Tuning an antibody against a DUF5655 domain

A phenylalanine sat in the middle of this binding site, on a strand rich in aromatic residues, with a helix alongside. It belonged to a DUF5655 domain-containing protein from unclassified Deltaproteobacteria, and the binder facing it was an antibody Fv. Every structure here was predicted, and every binding outcome was inferred from those predictions, with nothing measured.

Target sequence: MAKAQLIYYFKDYLNDEHYVLEQKIYKVEDLDKFPDGIKYSLILFDRKSKNKVLMDNHHPKSHHVHVGDKEFEYHFTNEPKLMQDFKKFVYQYMGVKL

Starting binder: VH: QVQLVQSGAEVKKPGSSVKVSCKASGGSISYLIISWVRQAPGQGLEWMGWINPMLGKTNYAQKFQGRVIITADESSNTAYMELNSLKSEDTAVYYCAKFGDGEFEYGYYYTHQYGDIWGQGTMVTVSS VL: DIVLTQTPLSLPVSLGDQASISCRSSQSVVDIDGEEDLHWYLQKPGQSPKLLIYKVSNRASGVPDRFSGSGSGTDFTLKISRVEAEDLGVYFCSQEGKGPRTTFGAGTKLELK

Binder residues are marked HC (heavy chain) or LC (light chain), and unmarked residues belong to the target. Numbering runs sequentially along each chain, without an antibody scheme. In the starting model, the first two HC loops covered Tyr8, that central Phe10 and the helix bearing Met83 and Lys87. The long CDR-H3 reached toward the target's N-terminus, while the LC lay near Lys11, Asp12 and Tyr13. A script chose the mutations, building each variant on the current lead, the best design up to that point.

The first variant, HC S30R with HC I33V, was predicted to bind more tightly than the start. HC Ser30 had made no steady contact, whereas the long, positive arginine formed a salt bridge with Glu79 and packed on Pro80. The smaller valine let go of Tyr8 but kept Phe10. HC Tyr31 and HC Met54 also picked up Glu79, so a better hold on the helix may explain the gain. This became the current lead.

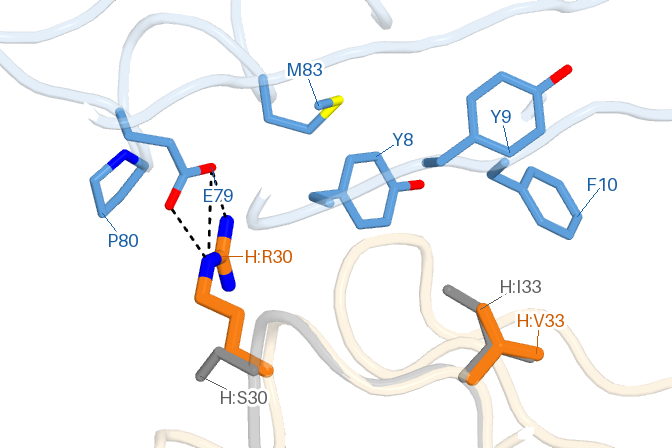
HC S30R and HC I33V near Tyr8, Phe10, Glu79 and Pro80, with old side chains gray, new ones orange and target residues blue. Only one of the repeated predictions is pictured each time, with dashes for its possible hydrogen bonds; a bond that most other predictions lack is treated as absent in the text.

Taken together, HC Y31E, HC G102Y and HC E103G appeared to disfavor binding strongly in the model. No reliable pose emerged. HC Tyr31 had packed on Ile7, Tyr8 and Glu79 and hydrogen-bonded to Glu79, which a glutamate might repel. The other mutations altered a CDR-H3 stretch whose backbone bonded to Leu6, so the cause was uncertain.

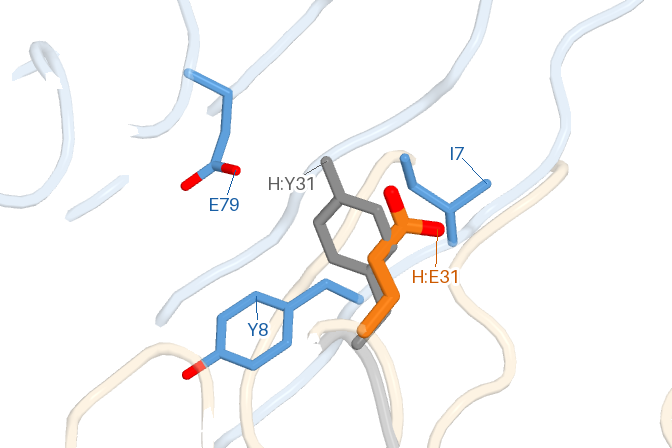
HC Y31E overlaid on the lead's pose, beside Ile7, Tyr8 and Glu79.

When HC Y31R and HC Y108F were introduced, the predicted complex was much weaker. The binder could not be placed with confidence. HC Tyr108 had packed on Met1, and phenylalanine preserved its ring, so suspicion fell on HC position 31. Even a charge complementary to Glu79 apparently could not stand in for the tyrosine there.

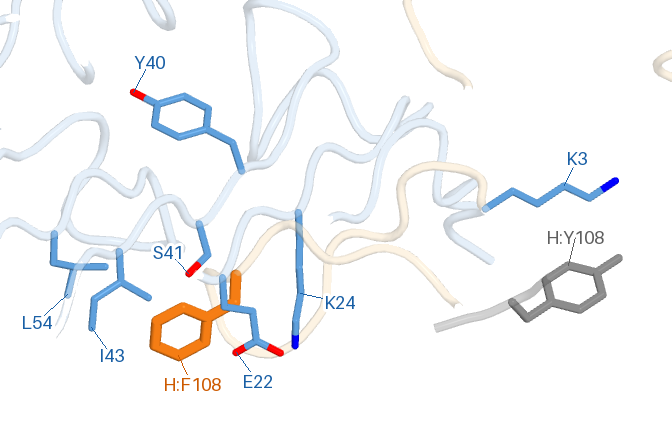
HC Y108F overlaid on the lead's pose, near Lys3, Glu22, Lys24 and Tyr40.

Carrying HC Y31V and HC L55E, the binder was expected to attach far less firmly. Its position was again unresolved. Valine lacked the tyrosine's reach and hydroxyl, and glutamate put a charge where HC Leu55, in CDR-H2, had nestled against hydrophobic Phe10 and Met83. Either could have been costly.

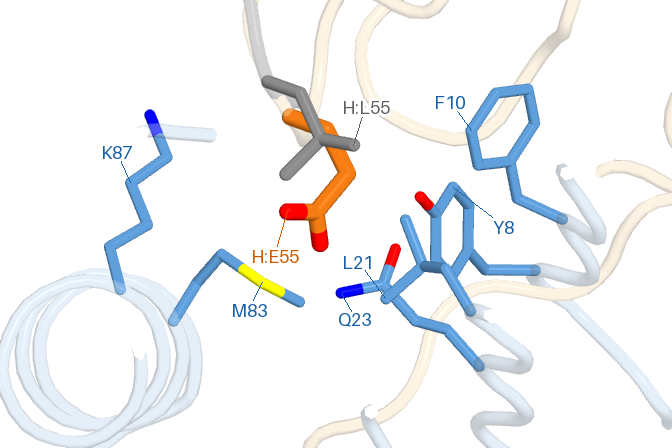
HC L55E overlaid on the lead's pose, among Tyr8, Phe10, Met83 and Lys87.

The variant with HC W50E and HC E103W came out far looser than the current lead in the prediction. HC Trp50 had packed on Phe10, which glutamate only grazed, and HC position 103 lost its backbone hydrogen bond with Leu6. LC Pro100 also left Phe10 and Asp12. A new salt bridge from LC Arg101 to Asp12 seemed poor compensation for uncovering the aromatic ring.

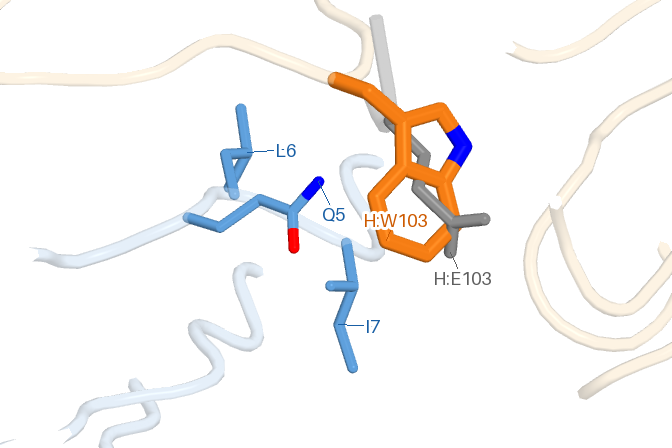
HC E103W beside Gln5, Leu6 and Ile7.

As a pair, HC Y110W and LC P100N appeared neutral for predicted binding. Tryptophan kept none of HC Tyr110's packing on Ala4, Tyr26 and Lys39. In CDR-L3, asparagine traded the proline's packing on Phe10 and Asp12 for hydrogen bonds to Asp12 and the Lys11 backbone. Gains and losses may have cancelled, and the lead stayed.

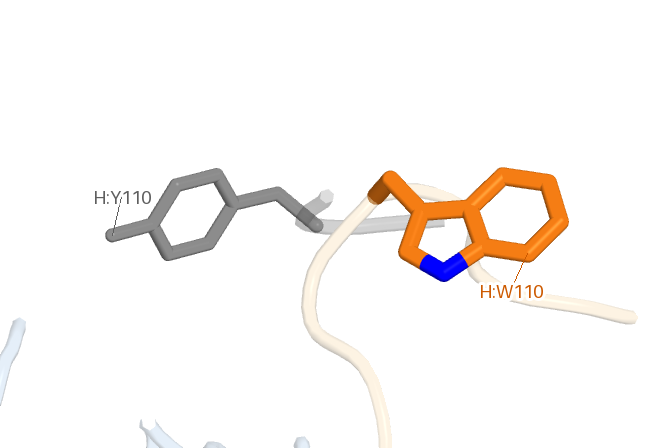
HC Y110W with the old binder overlaid on the new pose and no target residue close enough to draw.

With HC Y31S, HC L55M and HC G102N in place, the computed complex was far weaker. There was no dependable pose to inspect. Methionine kept HC position 55 hydrophobic, and HC Gly102 had only brushed Leu6, though a glycine can matter for loop shape. Losing the HC Tyr31 ring was the feature shared with earlier variants.

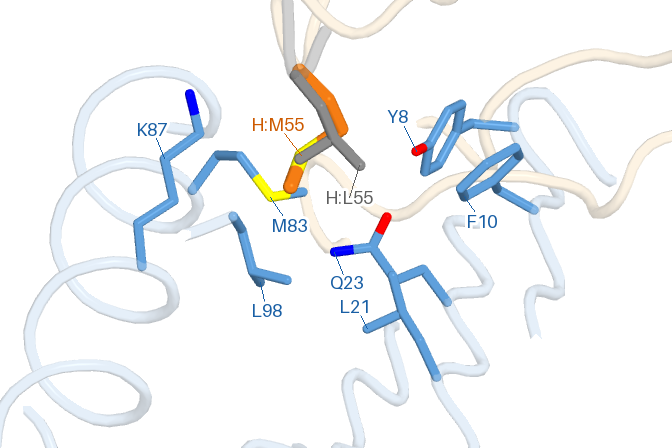
HC L55M overlaid on the lead's pose, near Phe10, Leu21, Met83 and Lys87.

A binder bearing HC R30A, HC L55S and HC Y106S was predicted to hold on much less firmly. The model settled on no clear arrangement. Alanine could not bridge to Glu79, and serine was small and polar for the space between Phe10 and Met83. HC Tyr106 had scarcely met Lys3, making the two helix-facing mutations the likelier causes.

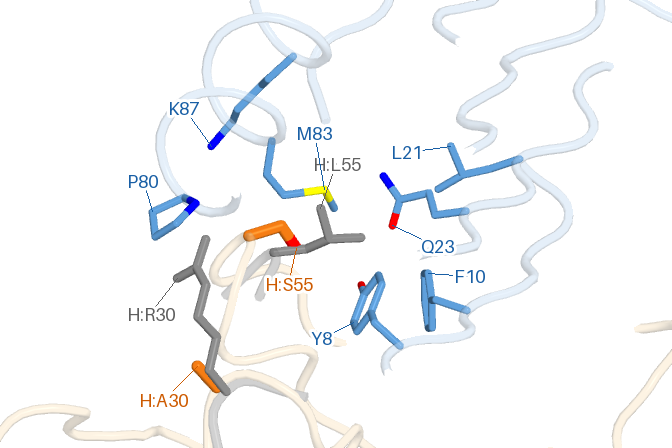
HC L55S and HC R30A near Phe10, Pro80, Met83 and Lys87.

Combining HC D101Q with LC D31N gave a predicted binder tighter than the current lead. HC Asp101 had packed on Tyr9, while glutamine only skimmed Leu6. LC Asn31 gave up the aspartate's salt bridge with Lys11 for a light touch on Tyr13, and HC Leu55 lost its backbone hydrogen bond to Lys87. These contacts did not explain the gain, although neutral amides may be easier to bury than carboxylates. Both mutations were carried forward.

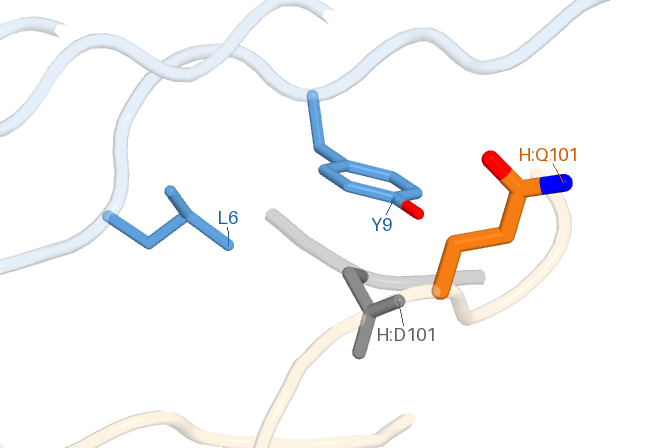
HC D101Q beside Leu6 and Tyr9.

Together, HC Y110D and LC G99E seemed to leave modelled binding about where it was. Aspartate dropped the tyrosine's packing on Ala4 and Lys39, staying only marginally near Ala4. LC Glu99 found no steady partner where glycine had grazed Asp12 and Tyr13, and LC Pro100 slipped off Asp12. Those contacts looked dispensable, and the lead was unchanged.

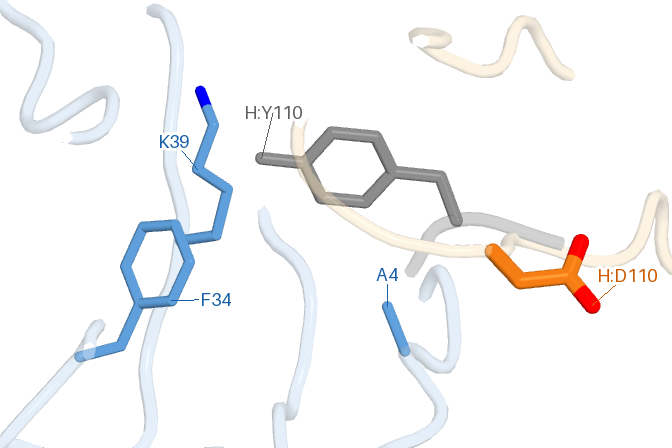
HC Y110D near Ala4, Phe34 and Lys39.

Once HC M54K, HC Y110F and LC I32W were added, the predicted complex was much weaker. No trustworthy pose was found. Lysine brought a charge to where HC Met54 had packed on Tyr8, Glu79 and Met83, and tryptophan may have crowded LC Ile32's place against Tyr13 and Arg47. HC position 110, having tolerated larger changes, was the least likely culprit.

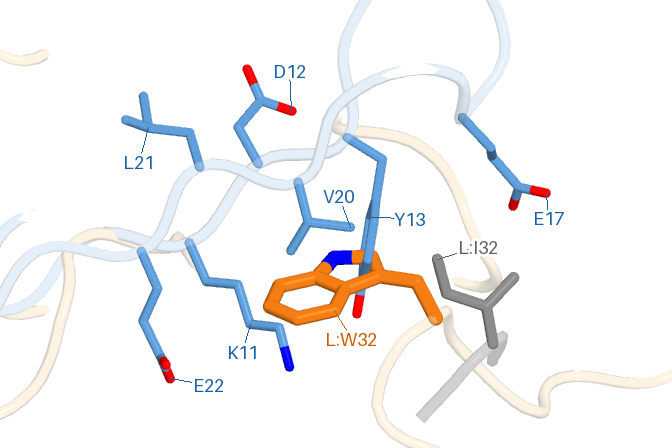
LC I32W overlaid on the lead's pose, near Lys11, Tyr13, Glu17 and Val20.

Carrying HC M54L, HC Y110D and HC T111S, the binder was expected to attach more firmly. Leucine kept the methionine's packing on Tyr8 and Met83 but released Glu79. This time HC Asp110 formed a salt bridge with Lys3, replacing the tyrosine's packing on Ala4 and Lys39, while HC Ser111 remained as peripheral as the threonine.

Nearby, HC Asn52 shifted its packing from Phe10 to Tyr8, and HC Leu55 packed on Lys87 and regained its backbone bond there. HC Arg30 lost its salt bridge to Glu79 and HC Tyr31 its hydrogen bond. A snugger CDR-H2 and the new charge pair may have outweighed those losses, though no mutation could be credited alone. This became the current lead.

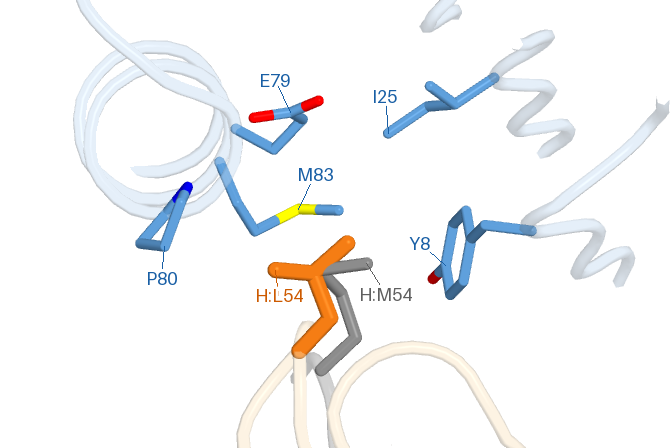
HC M54L among Tyr8, Ile25, Glu79 and Met83.

The variant with HC Y109R and LC G97S was predicted to be on par with the current lead. Neither tyrosine nor arginine at HC position 109 held a steady contact. The serine, like the glycine, brushed Tyr13, and it also approached Glu17, on which LC Ile32 now packed. These looked like changes at the rim, and they were not kept.

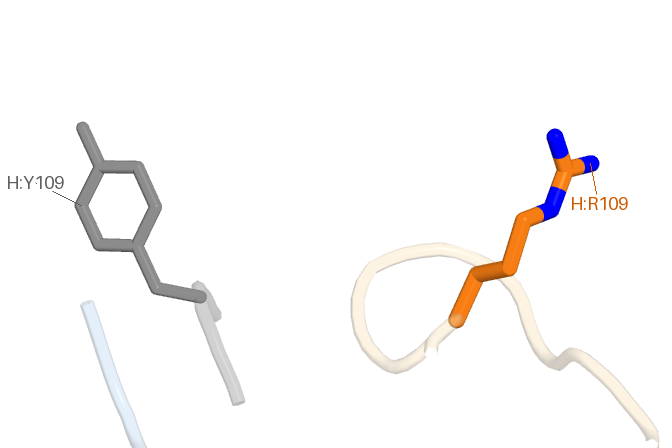
HC Y109R with the old binder overlaid on the new pose and no target residue within drawing range.

Jointly, HC N52W and HC Y106R appeared to hurt modelled binding badly. The pose became uncertain. HC Asn52 had both hydrogen-bonded to and packed on Tyr8, a close fit that tryptophan probably could not copy. Arginine also put a positive charge where HC Tyr106 had come to rest on Lys39.

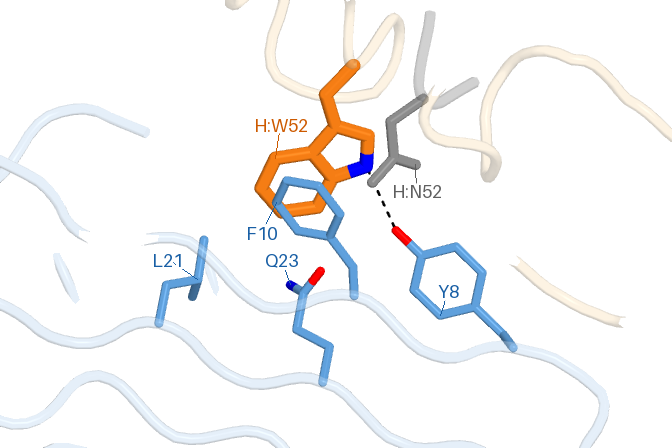
HC N52W among Tyr8, Phe10, Leu21 and Gln23.

When LC I32T, LC D33I and LC G99D were introduced, the predicted complex was weaker. Threonine retained Tyr13 and Arg47 and added Glu17, but isoleucine could not keep LC Asp33's salt bridge with Lys11, which passed to LC Glu35. LC Asp99 lost the glycine's faint contacts, and LC Pro100 came away from Phe10 and Asp12. That loosening of CDR-L3 may have mattered as much as the rearranged charges.

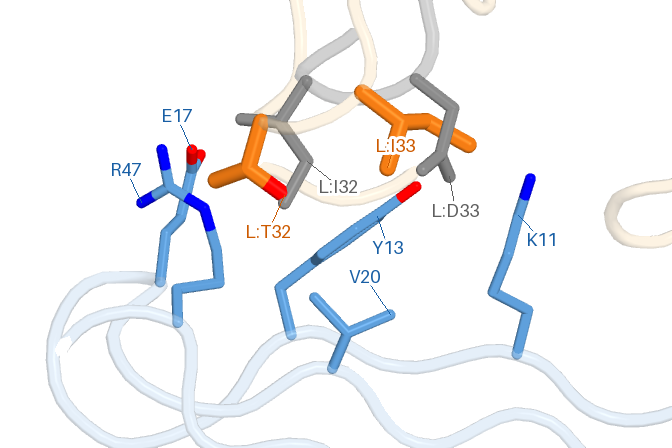
LC I32T and LC D33I near Lys11, Tyr13, Glu17 and Arg47.

With HC D110A and LC I32K, the binder was expected to grip far less firmly. Alanine erased the salt bridge and packing with Lys3. The lysine kept Tyr13 and paired with Glu17, but set its positive charge close to Arg47, where isoleucine had packed. The lost bridge and likely repulsion seemed to outweigh that pairing and a restored hydrogen bond from HC Tyr31 to Glu79.

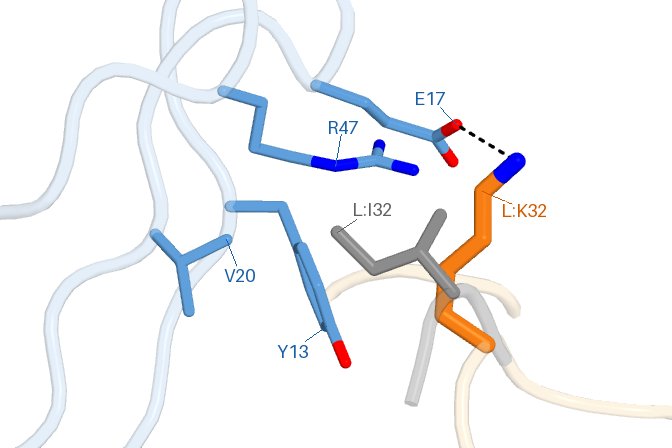
LC I32K among Tyr13, Glu17, Val20 and Arg47.

The combination of HC Y106M, LC P100E and LC R101S was predicted to be looser than the current lead. Methionine lost the tyrosine's packing on Lys39, glutamate gave up the proline's on Phe10 and Asp12, and serine ended LC Arg101's salt bridge with Asp12. HC Lys57 took over that bridge, but a more negative CDR-L3 was probably a poor neighbor for the aspartate.

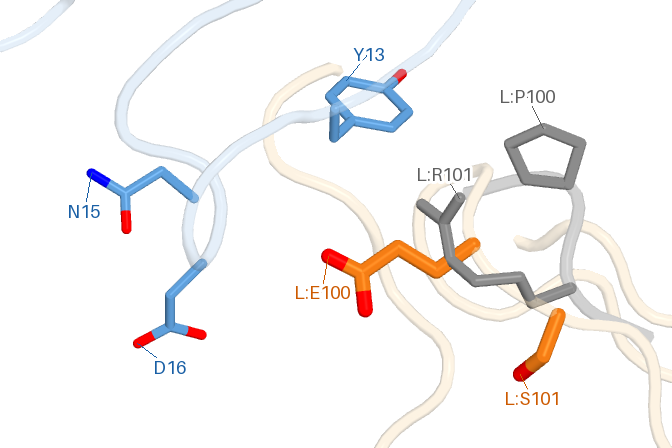
LC P100E and LC R101S near Tyr13, Asn15 and Asp16, with the old binder overlaid on the new pose.

Taken together, HC L55F and HC K57T appeared to disfavor predicted binding strongly. The phenylalanine kept Met83 and Lys87 and added Gln23, Phe86 and Leu98, but left Phe10. Threonine grazed Lys87 where lysine had grazed Leu14. The whole pose shifted, pulling HC Gln101 off Tyr9, LC Pro100 off Phe10 and LC Arg101 off Asp12. The larger ring seemed to win local packing at the expense of the wider interface.

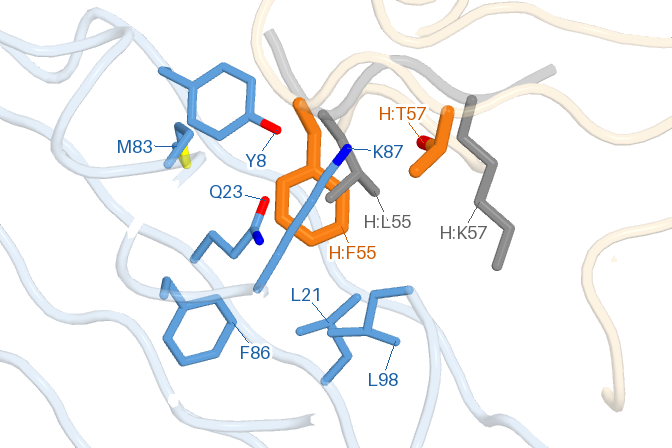
HC L55F among Tyr8, Gln23, Met83, Phe86, Lys87 and Leu98.

The best design overall therefore carried HC S30R, HC I33V, HC M54L, HC D101Q, HC Y110D, HC T111S and LC D31N. It was predicted to bind far better than the start, with a confidently modelled interface.

Final binder: VH: QVQLVQSGAEVKKPGSSVKVSCKASGGSIRYLVISWVRQAPGQGLEWMGWINPLLGKTNYAQKFQGRVIITADESSNTAYMELNSLKSEDTAVYYCAKFGQGEFEYGYYDSHQYGDIWGQGTMVTVSS VL: DIVLTQTPLSLPVSLGDQASISCRSSQSVVNIDGEEDLHWYLQKPGQSPKLLIYKVSNRASGVPDRFSGSGSGTDFTLKISRVEAEDLGVYFCSQEGKGPRTTFGAGTKLELK

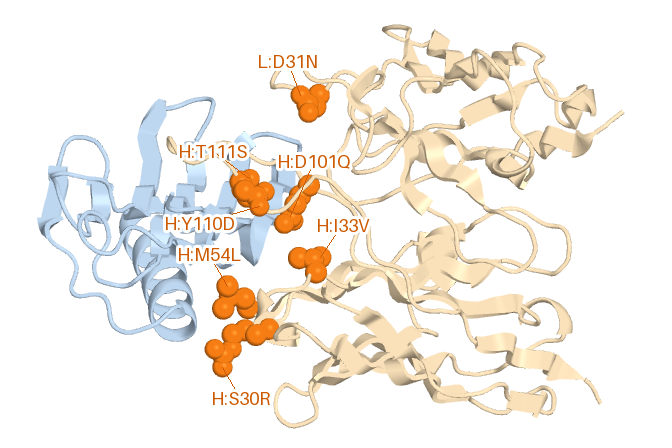
The whole final complex, with the target pale blue, the binder pale orange and side chains that differ from the start as orange spheres.

For this target, the predictions favored close cover over Tyr8, Phe10 and Met83. That came from tyrosine at HC 31, a small hydrogen-bonding asparagine at HC 52, leucines at HC 54 and 55, and HC Val33, HC Trp50 and LC Pro100 around Phe10. Every variant that replaced HC Tyr31 or HC Leu55 fared far worse, although each carried other mutations too.

Around that core, the models favored arginine at HC 30 against the helix, neutral amides at HC 101 and LC 31, and complementary charges: HC Asp110 for Lys3, LC Asp33 for Lys11 and LC Arg101 for Asp12. HC positions 109 and 110 tolerated varied side chains, though removing the Lys3 bridge once it had formed accompanied a large predicted loss. The changes to avoid, by these predictions, were new charges in the hydrophobic core, bulky rings at HC 52 or 55, a positive residue beside Arg47, and extra contacts bought by drawing the binder away from Phe10.